Designing a minibinder against sarcosine oxidase subunit gamma

The target is sarcosine oxidase subunit gamma from Elioraea, possibly a single domain of it.

Target sequence: MAELARASALAGVARQSRSGRPDGAAGVRLATLDSEGLVSLASRRGCRKTLAARLRVALGLGLPDPGRAVMNADGAAVLWGGLGQDLVLLPSAGLGAAARLEAAIGDAGAVTPLAGARTLITVAGPDAGEALARLLPIDLDATAFPPGSVAHTLAGHVGVLVWRREEDVVLGCYRSFGVALWHACLNAGRGFGVVT

Starting binder: GRYGKAIVREGGYQYTFRITRNPSGTYTQSLFVLRNNNLLYESDIRSRSPDFDFDRFRDRFRDRDYRFRDFDFDRRRPRFRWFD

Structure prediction before any mutation:
């Protein structure tokens, strides 16, 4: 509580614009993304096709290829997990996401709720790509990392999921590193102006 | 802070070379290796020189996992993109 409260106080103080921008607009917008609907999904041995079929029935989404995510119009998404697992985000289900997925996939896989275990941060704005290029070792050019791309890498020394969406980039980490990641994003955006 | 990054793709791997100027005036130099958007290797050194020390990373690289030892550090000298 105290660490989160201190982080929130710091995050509430952000520049409206970066130094020198003619229109006064900030180049980077940071926000938290709710992780209550986030779930880890692992197929049982030999069941990946069955799991994918059941997930398609339940969400209209299959399992993503390595390095990718799939998302429907309702904001539900399945992200490649990098370690033989996938991540499912069901924003509308909130804390009910794990139970919903367990009911849908049955014995084809295992579901682990990640609510409260992860911090998710969105990085948006016209300078988000330049700011993140200073933080992340991956190539964030749109041809190399288009919308729907997922990577598992480091931001500083924090292990991060990186998910490129149409309008922003989502960074995810273990909750215990959330304050460190938030501050790393603030620092990377400092020269462009950060609003929260 | 001055920051440089160079990316080389070879053999299905992405090699990211990074230089960051520290407040002390020294430089942190890093090598990251990724495959299929998954980080497999990271190493850092601290240097007084802004010139990337490819030889030192080659030596460290040879002491590690064999998956990447075919990379030719002498022939794949990338051009760095620099940020202020």
């Amino acid at each position: 509580m105290a660490e989160l409260a201190r982080a929130s106080a710091l995050a509430g103080v952000a520049r409206q614009s970066r130094s020198g921008r003619p229109d006064g607009a900030a180049g980077v917008r940071l926000a938290t993304l709710d992780s209550e609907g986030l779930v880890s999904l692992a197929s049982r041995r030999g069941c990946r096709k069955t799991l994918a079929a059941r997930l398609r029935v339940a969400l209209g989404l299959g399992l993503p290829d390595p390095g990718r995510a799939v998302m429907n119009a309702d904001g539900a998404a399945v992200l490649w997990g990098g370690l033989g697992q996938d991540l499912v985000l069901l924003p509308s289900a909130g804390l009910g996401a794990a139970a919903r997925l367990e009911a849908a996939i049955g014995d084809a896989g295992a579901v682990t709720p990640l609510a409260g275990a992860r911090t998710l941060i969105t990085v948006a704005g016209p300078d988000a790509g330049e700011a993140l290029a200073r933080l992340l070792p991956i190539d964030l050019d749109a041809t190399a990392f288009p919308p729907g791309s997922v990577a598992h890498t480091l931001a500083g020394h924090v292990g991060v999921l990186v998910w490129r969406r149409e309008e922003d980039v989502v960074l995810g980490c273990y909750r215990s590193f959330g304050v460190a990641l938030w501050h790393a994003c603030l620092n990377a955006g400092r020269g462009f102006g950060v609003v929260t | 802070g001055r920051y440089g990054k160079a990316i080389v793709r070879e053999g299905g791997y992405q090699y990211t070379f990074r230089i960051t100027r520290n407040p002390s005036g020294t430089y942190t130099q890093s090598l990251f290796v990724l495959r299929n958007n998954n980080l497999l290797y990271e190493s850092d050194i601290r240097s007084r020189s802004p010139d990337f020390d490819f030889d030192r990373f080659r030596d460290r690289f040879r002491d590690r996992d064999y998956r990447f030892r075919d990379f030719d550090f002498d022939r794949r000298r990338p051009r760095f993109r620099w940020f202020d």

All structures and binding effects here are computed predictions, not measurements.

1. What happens when the binder takes K5L, R18P and E42R together? K5, on strand 1, hydrogen-bonds to the target backbone at A133, L136 and I138. R18, on strand 2, grazes target L135, and E42, on strand 4, rests against target L154. Result: The calculation strongly disfavors this variant and finds no reliable binding pose. Leucine cannot make lysine's side-chain hydrogen bonds, and proline tends to disrupt strands, so either could be responsible.

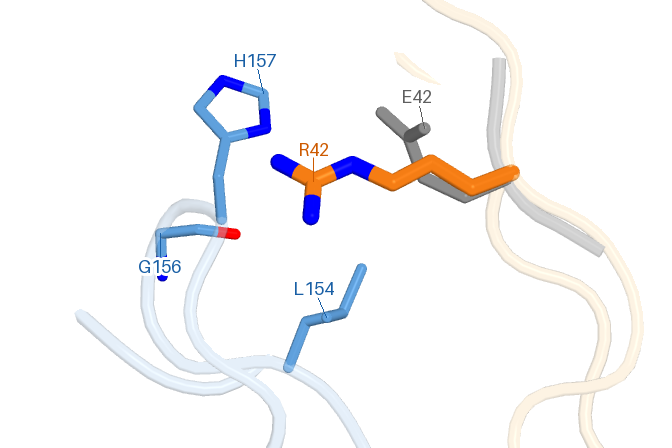
E42R overlaid on the starting pose near target L154, G156 and H157, with the old side chain gray, the new one orange and target residues blue. Only one of the repeated predictions is pictured each time, with dashes for its possible hydrogen bonds; the text follows the consensus of the predictions, so the two can differ.

2. How does the binder fare with R9D and R81G? R9, on strand 1, forms a salt bridge with target D139, while R81, on strand 5, has no consistent partner. Result: The pair is heavily disfavored, and the binder's placement becomes uncertain. Aspartate probably repels target D139, and glycine may loosen its strand.

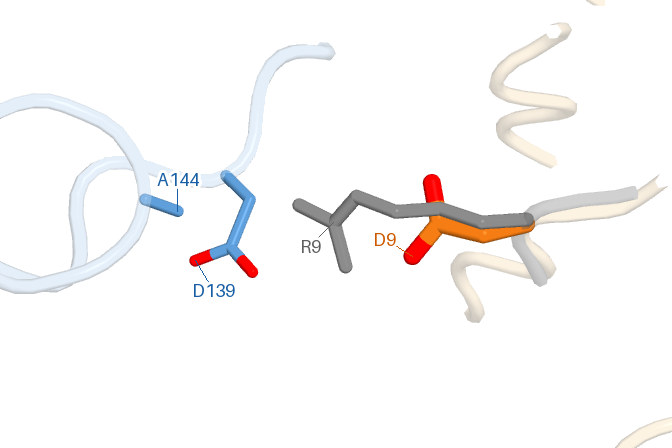
R9D beside target D139 and A144.

3. What about R81I alone? This puts a branched hydrophobic side chain in place of that same arginine, which makes no persistent contact with the target. Result: It is disfavored by a wide margin, with no dependable pose. The starting contacts do not explain this sensitivity.

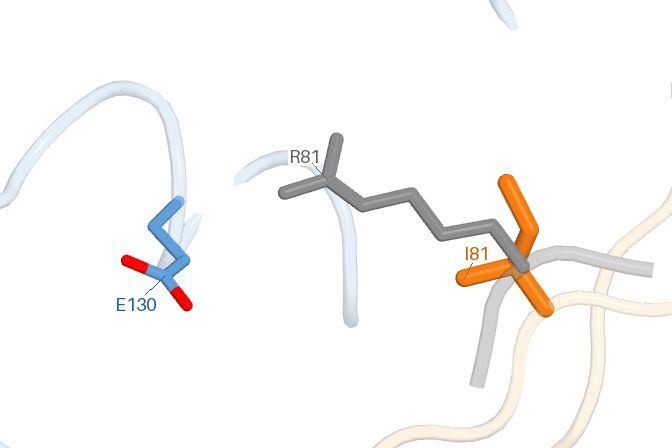
R81I with target E130.

4. What do K5Y and T16Q do? Binder K5 bonds to the target backbone at A133, L136 and I138, while T16, on strand 2, lies against target P137 and hydrogen-bonds to its backbone. Result: The calculation strongly disfavors the pair and cannot settle on a complex. Both new side chains can donate hydrogen bonds, but their shapes may put the donors in the wrong places.

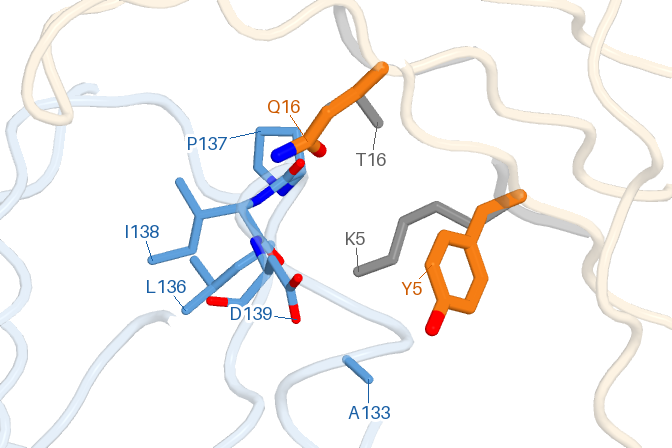
K5Y and T16Q overlaid on the starting pose, with target A133, L136, P137, I138 and D139.

5. What does L34F change? The leucine, on binder strand 3, only brushes target I138 and T153. Result: The substitution is favored by the calculation, and this variant becomes the working design. F34 sits against target P137, I138 and T153, suggesting that the larger ring fills space that leucine leaves open. Nearby, binder N36 gains contact with target P66 and binder N37 with target F145, although binder K5 loses its bond to target I138.

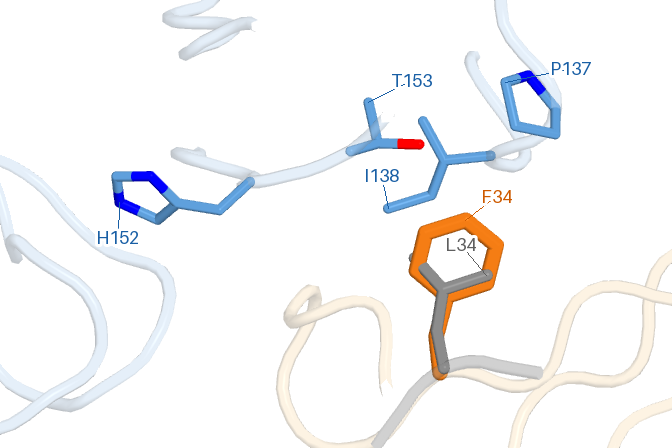
L34F among target P137, I138, H152 and T153.

6. How does the working design respond to N37Y and E42R? N37, in a binder loop, nestles against target I138, F145 and A151, hydrogen-bonds to the backbone of target V150, and pairs backbone to backbone with target H152. Binder E42 touches target L154. Result: This variant is sharply disfavored. Y37 keeps most of those contacts but trades the V150 bond for bonds to the target backbone at D139 and A144, and R42 adds one at target G156. Binder N36 loses target P66, and binder L39 loses target T153. The bulky tyrosine may shift the loop at a cost that the new bonds cannot repay, though its effect is not isolated.

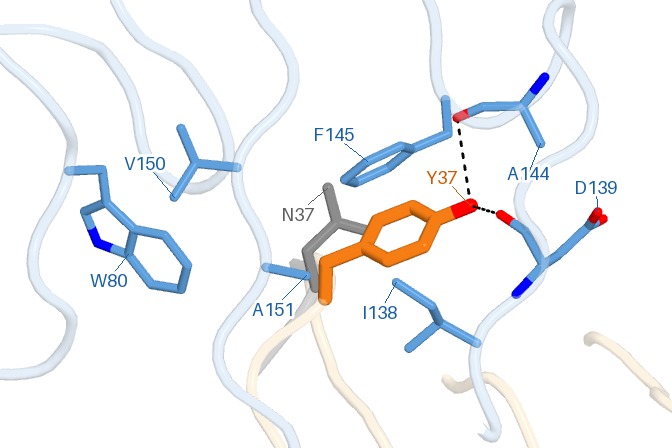
N37Y with target residues including I138, D139, A144, F145 and V150.

7. What if the only substitution is K5M? Methionine is long and flexible like the lysine, but lacks the charged tip that bonds to the target backbone at A133 and L136. Result: The calculation disfavors it heavily. M5 merely skims those residues, and binder R9 and N37 lose their packing against target D139 and F145, respectively. A new bond from binder R18 to the backbone of target R134 does not compensate. Lysine's ammonium group probably anchors the binder to backbone carbonyls, which also fits the variants containing K5L and K5Y.

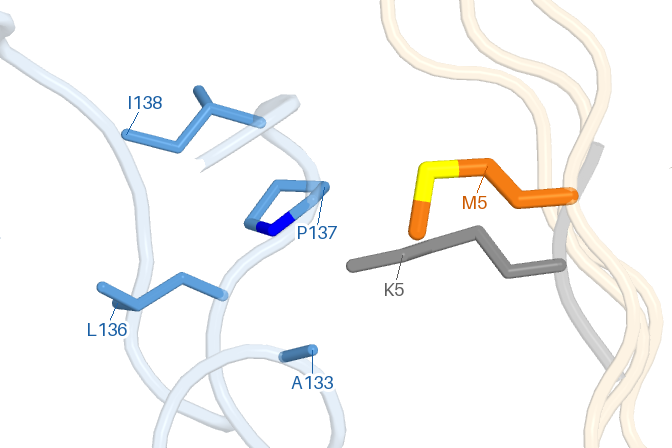
K5M facing target A133, L136, P137 and I138.

8. What follows from combining R9D with F34S? Binder R9 lies against target D139 and forms a salt bridge with it, and F34 covers target P137, I138 and T153. Result: The combination is strongly disfavored, leaving no trustworthy pose. Charge repulsion and the loss of a large hydrophobic surface are both plausible causes.

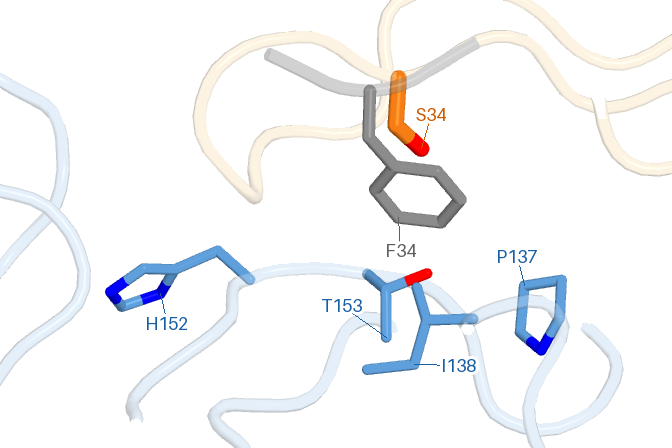
F34S with target P137, I138, H152 and T153.

9. Where do R18Q, Q29N and F61L lead? Binder R18 lightly touches target L135 and P137, while Q29 on strand 3 and F61 in the helix make no regular contact. Result: The calculation is essentially indifferent, and the working design stays as it is. Q18 just grazes target P137, and N29 and L61 gain no partners, so these positions seem to contribute little directly to the interface.

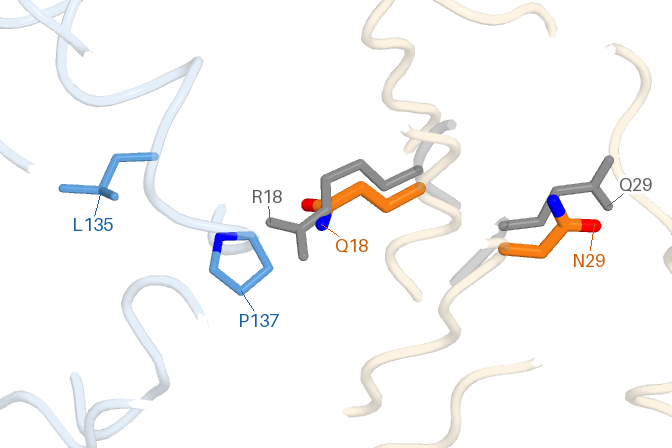
R18Q and Q29N, shown with target L135 and P137.

10. Does R64A make a difference? It trims an arginine in the binder's helix that has no lasting contact with the target. Result: The variant is neither favored nor disfavored, and is not kept. Alanine finds no partner either, which probably explains why so little changes.

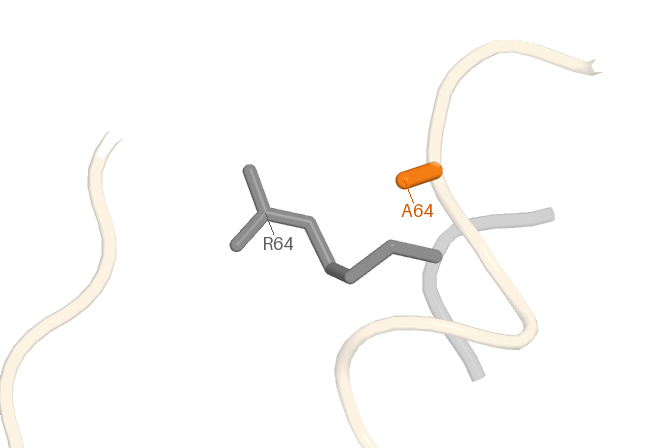
R64A, with no target residue close enough to be drawn.

11. How do R9Y and L39M compare with the working design? Binder R9 makes the salt bridge with target D139. L39, on strand 4, lies against target T153 and L154 and shares a backbone hydrogen bond with target H152. Result: The calculation rates the two designs about level, so neither substitution is carried forward. Y9 touches and hydrogen-bonds to target D139, and M39 reproduces leucine's contacts. Binder Q14 gains contact with target D139 and binder N37 bonds to the backbone of target G67, while binder N36 loses target P66. A neutral hydrogen-bond donor can apparently stand in for the charge at position 9, at least in this pairing.

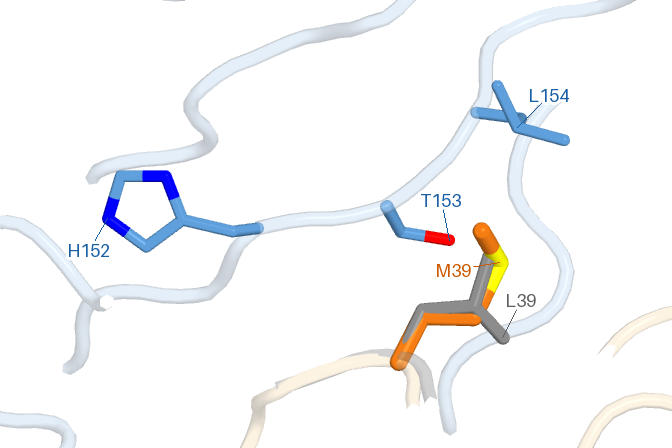
L39M alongside target H152, T153 and L154.

12. What is the effect of K5R, F32H and N37D? Binder K5 bonds to the target backbone at A133 and L136, and F32, on strand 3, leans on target P137. Binder N37 tucks against target I138, F145 and A151 while bonding to V150 and H152. Result: The trio is disfavored by a large margin, and no convincing pose emerges. Each change has a possible cost: arginine's tip is broader than lysine's, histidine is more polar than phenylalanine, and aspartate's side chain cannot donate a hydrogen bond to a backbone carbonyl.

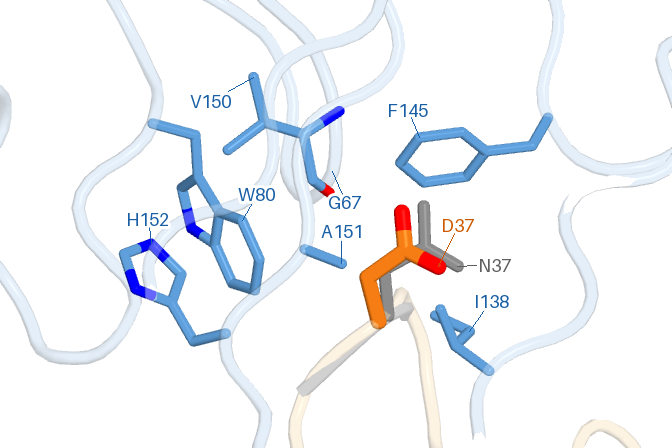
N37D overlaid on the working design's pose, with target residues including I138, F145, V150, A151 and H152.

13. What comes of N38L and D51R? N38, on binder strand 4, touches target W80, while D51 sits in a loop without a regular target partner. Result: The calculation favors this variant, and both substitutions enter the working design. L38 contacts target W80, L83 and H152, whereas R51 remains unengaged. Leucine's better match to this largely hydrophobic patch is a likely explanation, though a contribution from the charge reversal cannot be excluded.

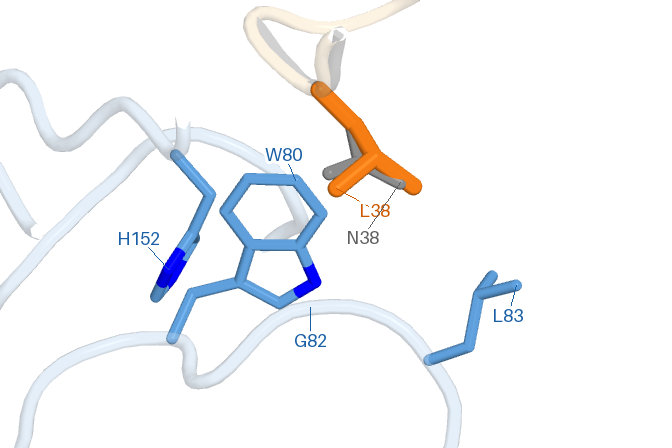
N38L with target W80, G82, L83 and H152.

14. How do Y3L, I19L and F61L play out? Y3, on binder strand 1, rests on target R134 and hydrogen-bonds to the target backbone at A133 and R134. I19 on strand 2 and F61 in the helix have no consistent target contacts. Result: This set is favored, and all three join the working design. L3 still touches target R134 but gives up the hydrogen bonds, and the other two leucines add no contacts. The interface contacts do not explain the gain, and no single substitution can take the credit.

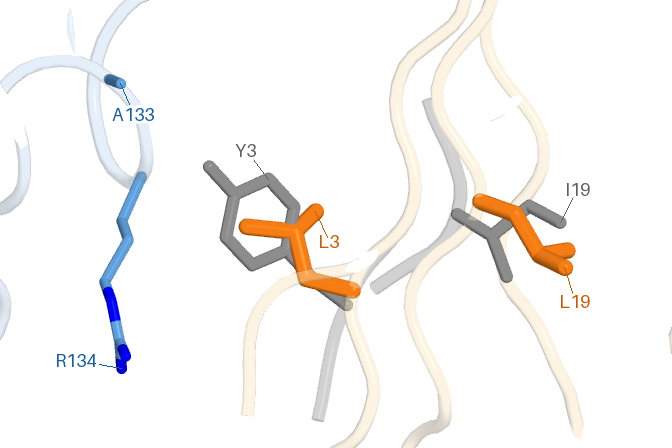
Y3L and I19L, shown with target A133 and R134.

15. What happens with T16F, F32M and F83K? Binder T16 and F32 both meet target P137, with T16 also bonding to its backbone. F83, on strand 5, lies against target A133 and R134. Result: The calculation strongly disfavors the variant and cannot place it reliably. Phenylalanine lacks threonine's hydroxyl, methionine removes a flat ring, and lysine brings positive charge near target R134. Any of these might contribute.

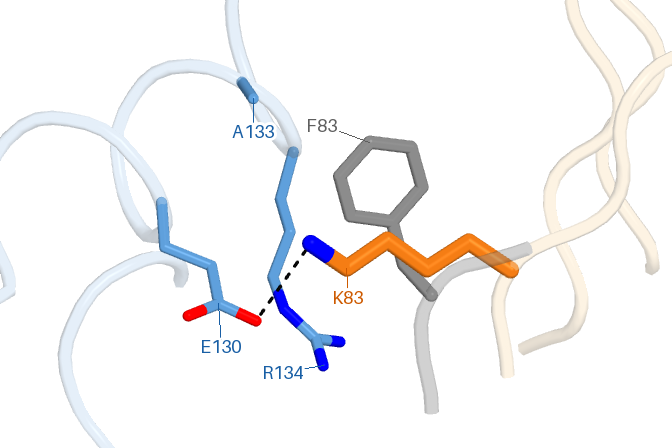
F83K near target E130, A133 and R134.

16. What do F34N, R81D and D84Y bring? Binder F34 covers target P137, I138 and T153, and R81 forms a salt bridge with target E130 in the working design. D84, at the binder's end, bonds through its backbone to target R134. Result: The variant is heavily disfavored. N34 hardly reaches the ring's former partners and D81 loses the salt bridge, while Y84 keeps the backbone bond. Binder K5 regains its bond to target I138, but binder N36 and N37 lose contact with target P66 and I138, respectively. The poorer packing and reversed charge are the likeliest costs.

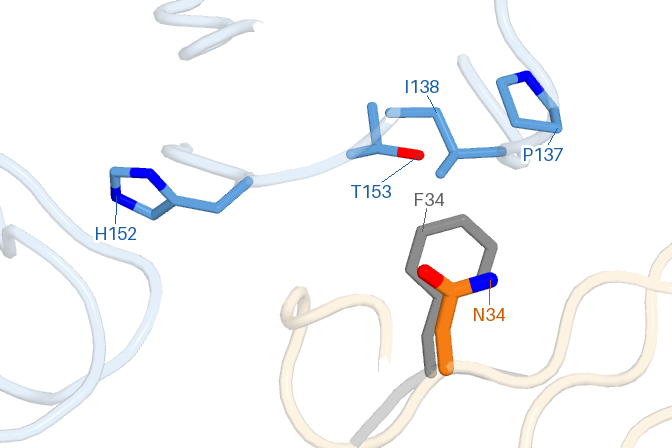
F34N with target P137, I138, H152 and T153.

The best design overall is variant 14, which carries Y3L, I19L, L34F, N38L, D51R and F61L. The calculation favors it greatly over the starting binder and predicts its interface with confidence.

Final binder: GRLGKAIVREGGYQYTFRLTRNPSGTYTQSLFVFRNNLLLYESDIRSRSPRFDFDRFRDRLRDRDYRFRDFDFDRRRPRFRWFD

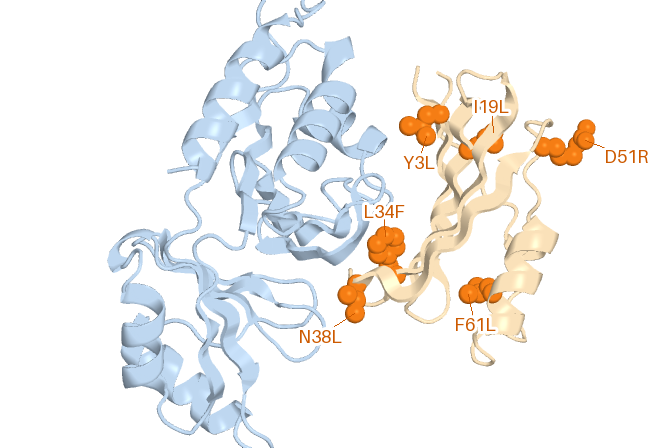
The final complex, with the target pale blue, the binder pale orange and side chains that differ from the start as orange spheres.

What does this target want from a binder? The predictions favor well-placed hydrogen-bond donors along the target stretch from A133 to D139: lysine at binder position 5, threonine at 16, and arginine or perhaps tyrosine at 9. They also favor hydrophobic cover, most clearly binder F34 over target P137, I138 and T153, with binder F32 alongside. Binder N37 and L39 pair with the backbone of target H152, and methionine appears acceptable at 39. Between them, leucine at 38 seems to suit target W80 and L83. In the final model, binder L3 and F83 rest against target R134, and binder R81 pairs with target E130.

The predictions argue most directly against methionine at binder position 5 and isoleucine at 81, and every variant replacing K5 or R81 is disfavored. With less certainty, because these come in combinations, they also discourage aspartate at 9, larger side chains at 16, proline at 18, small polar residues at 34, and replacing F32, N37, E42 or F83.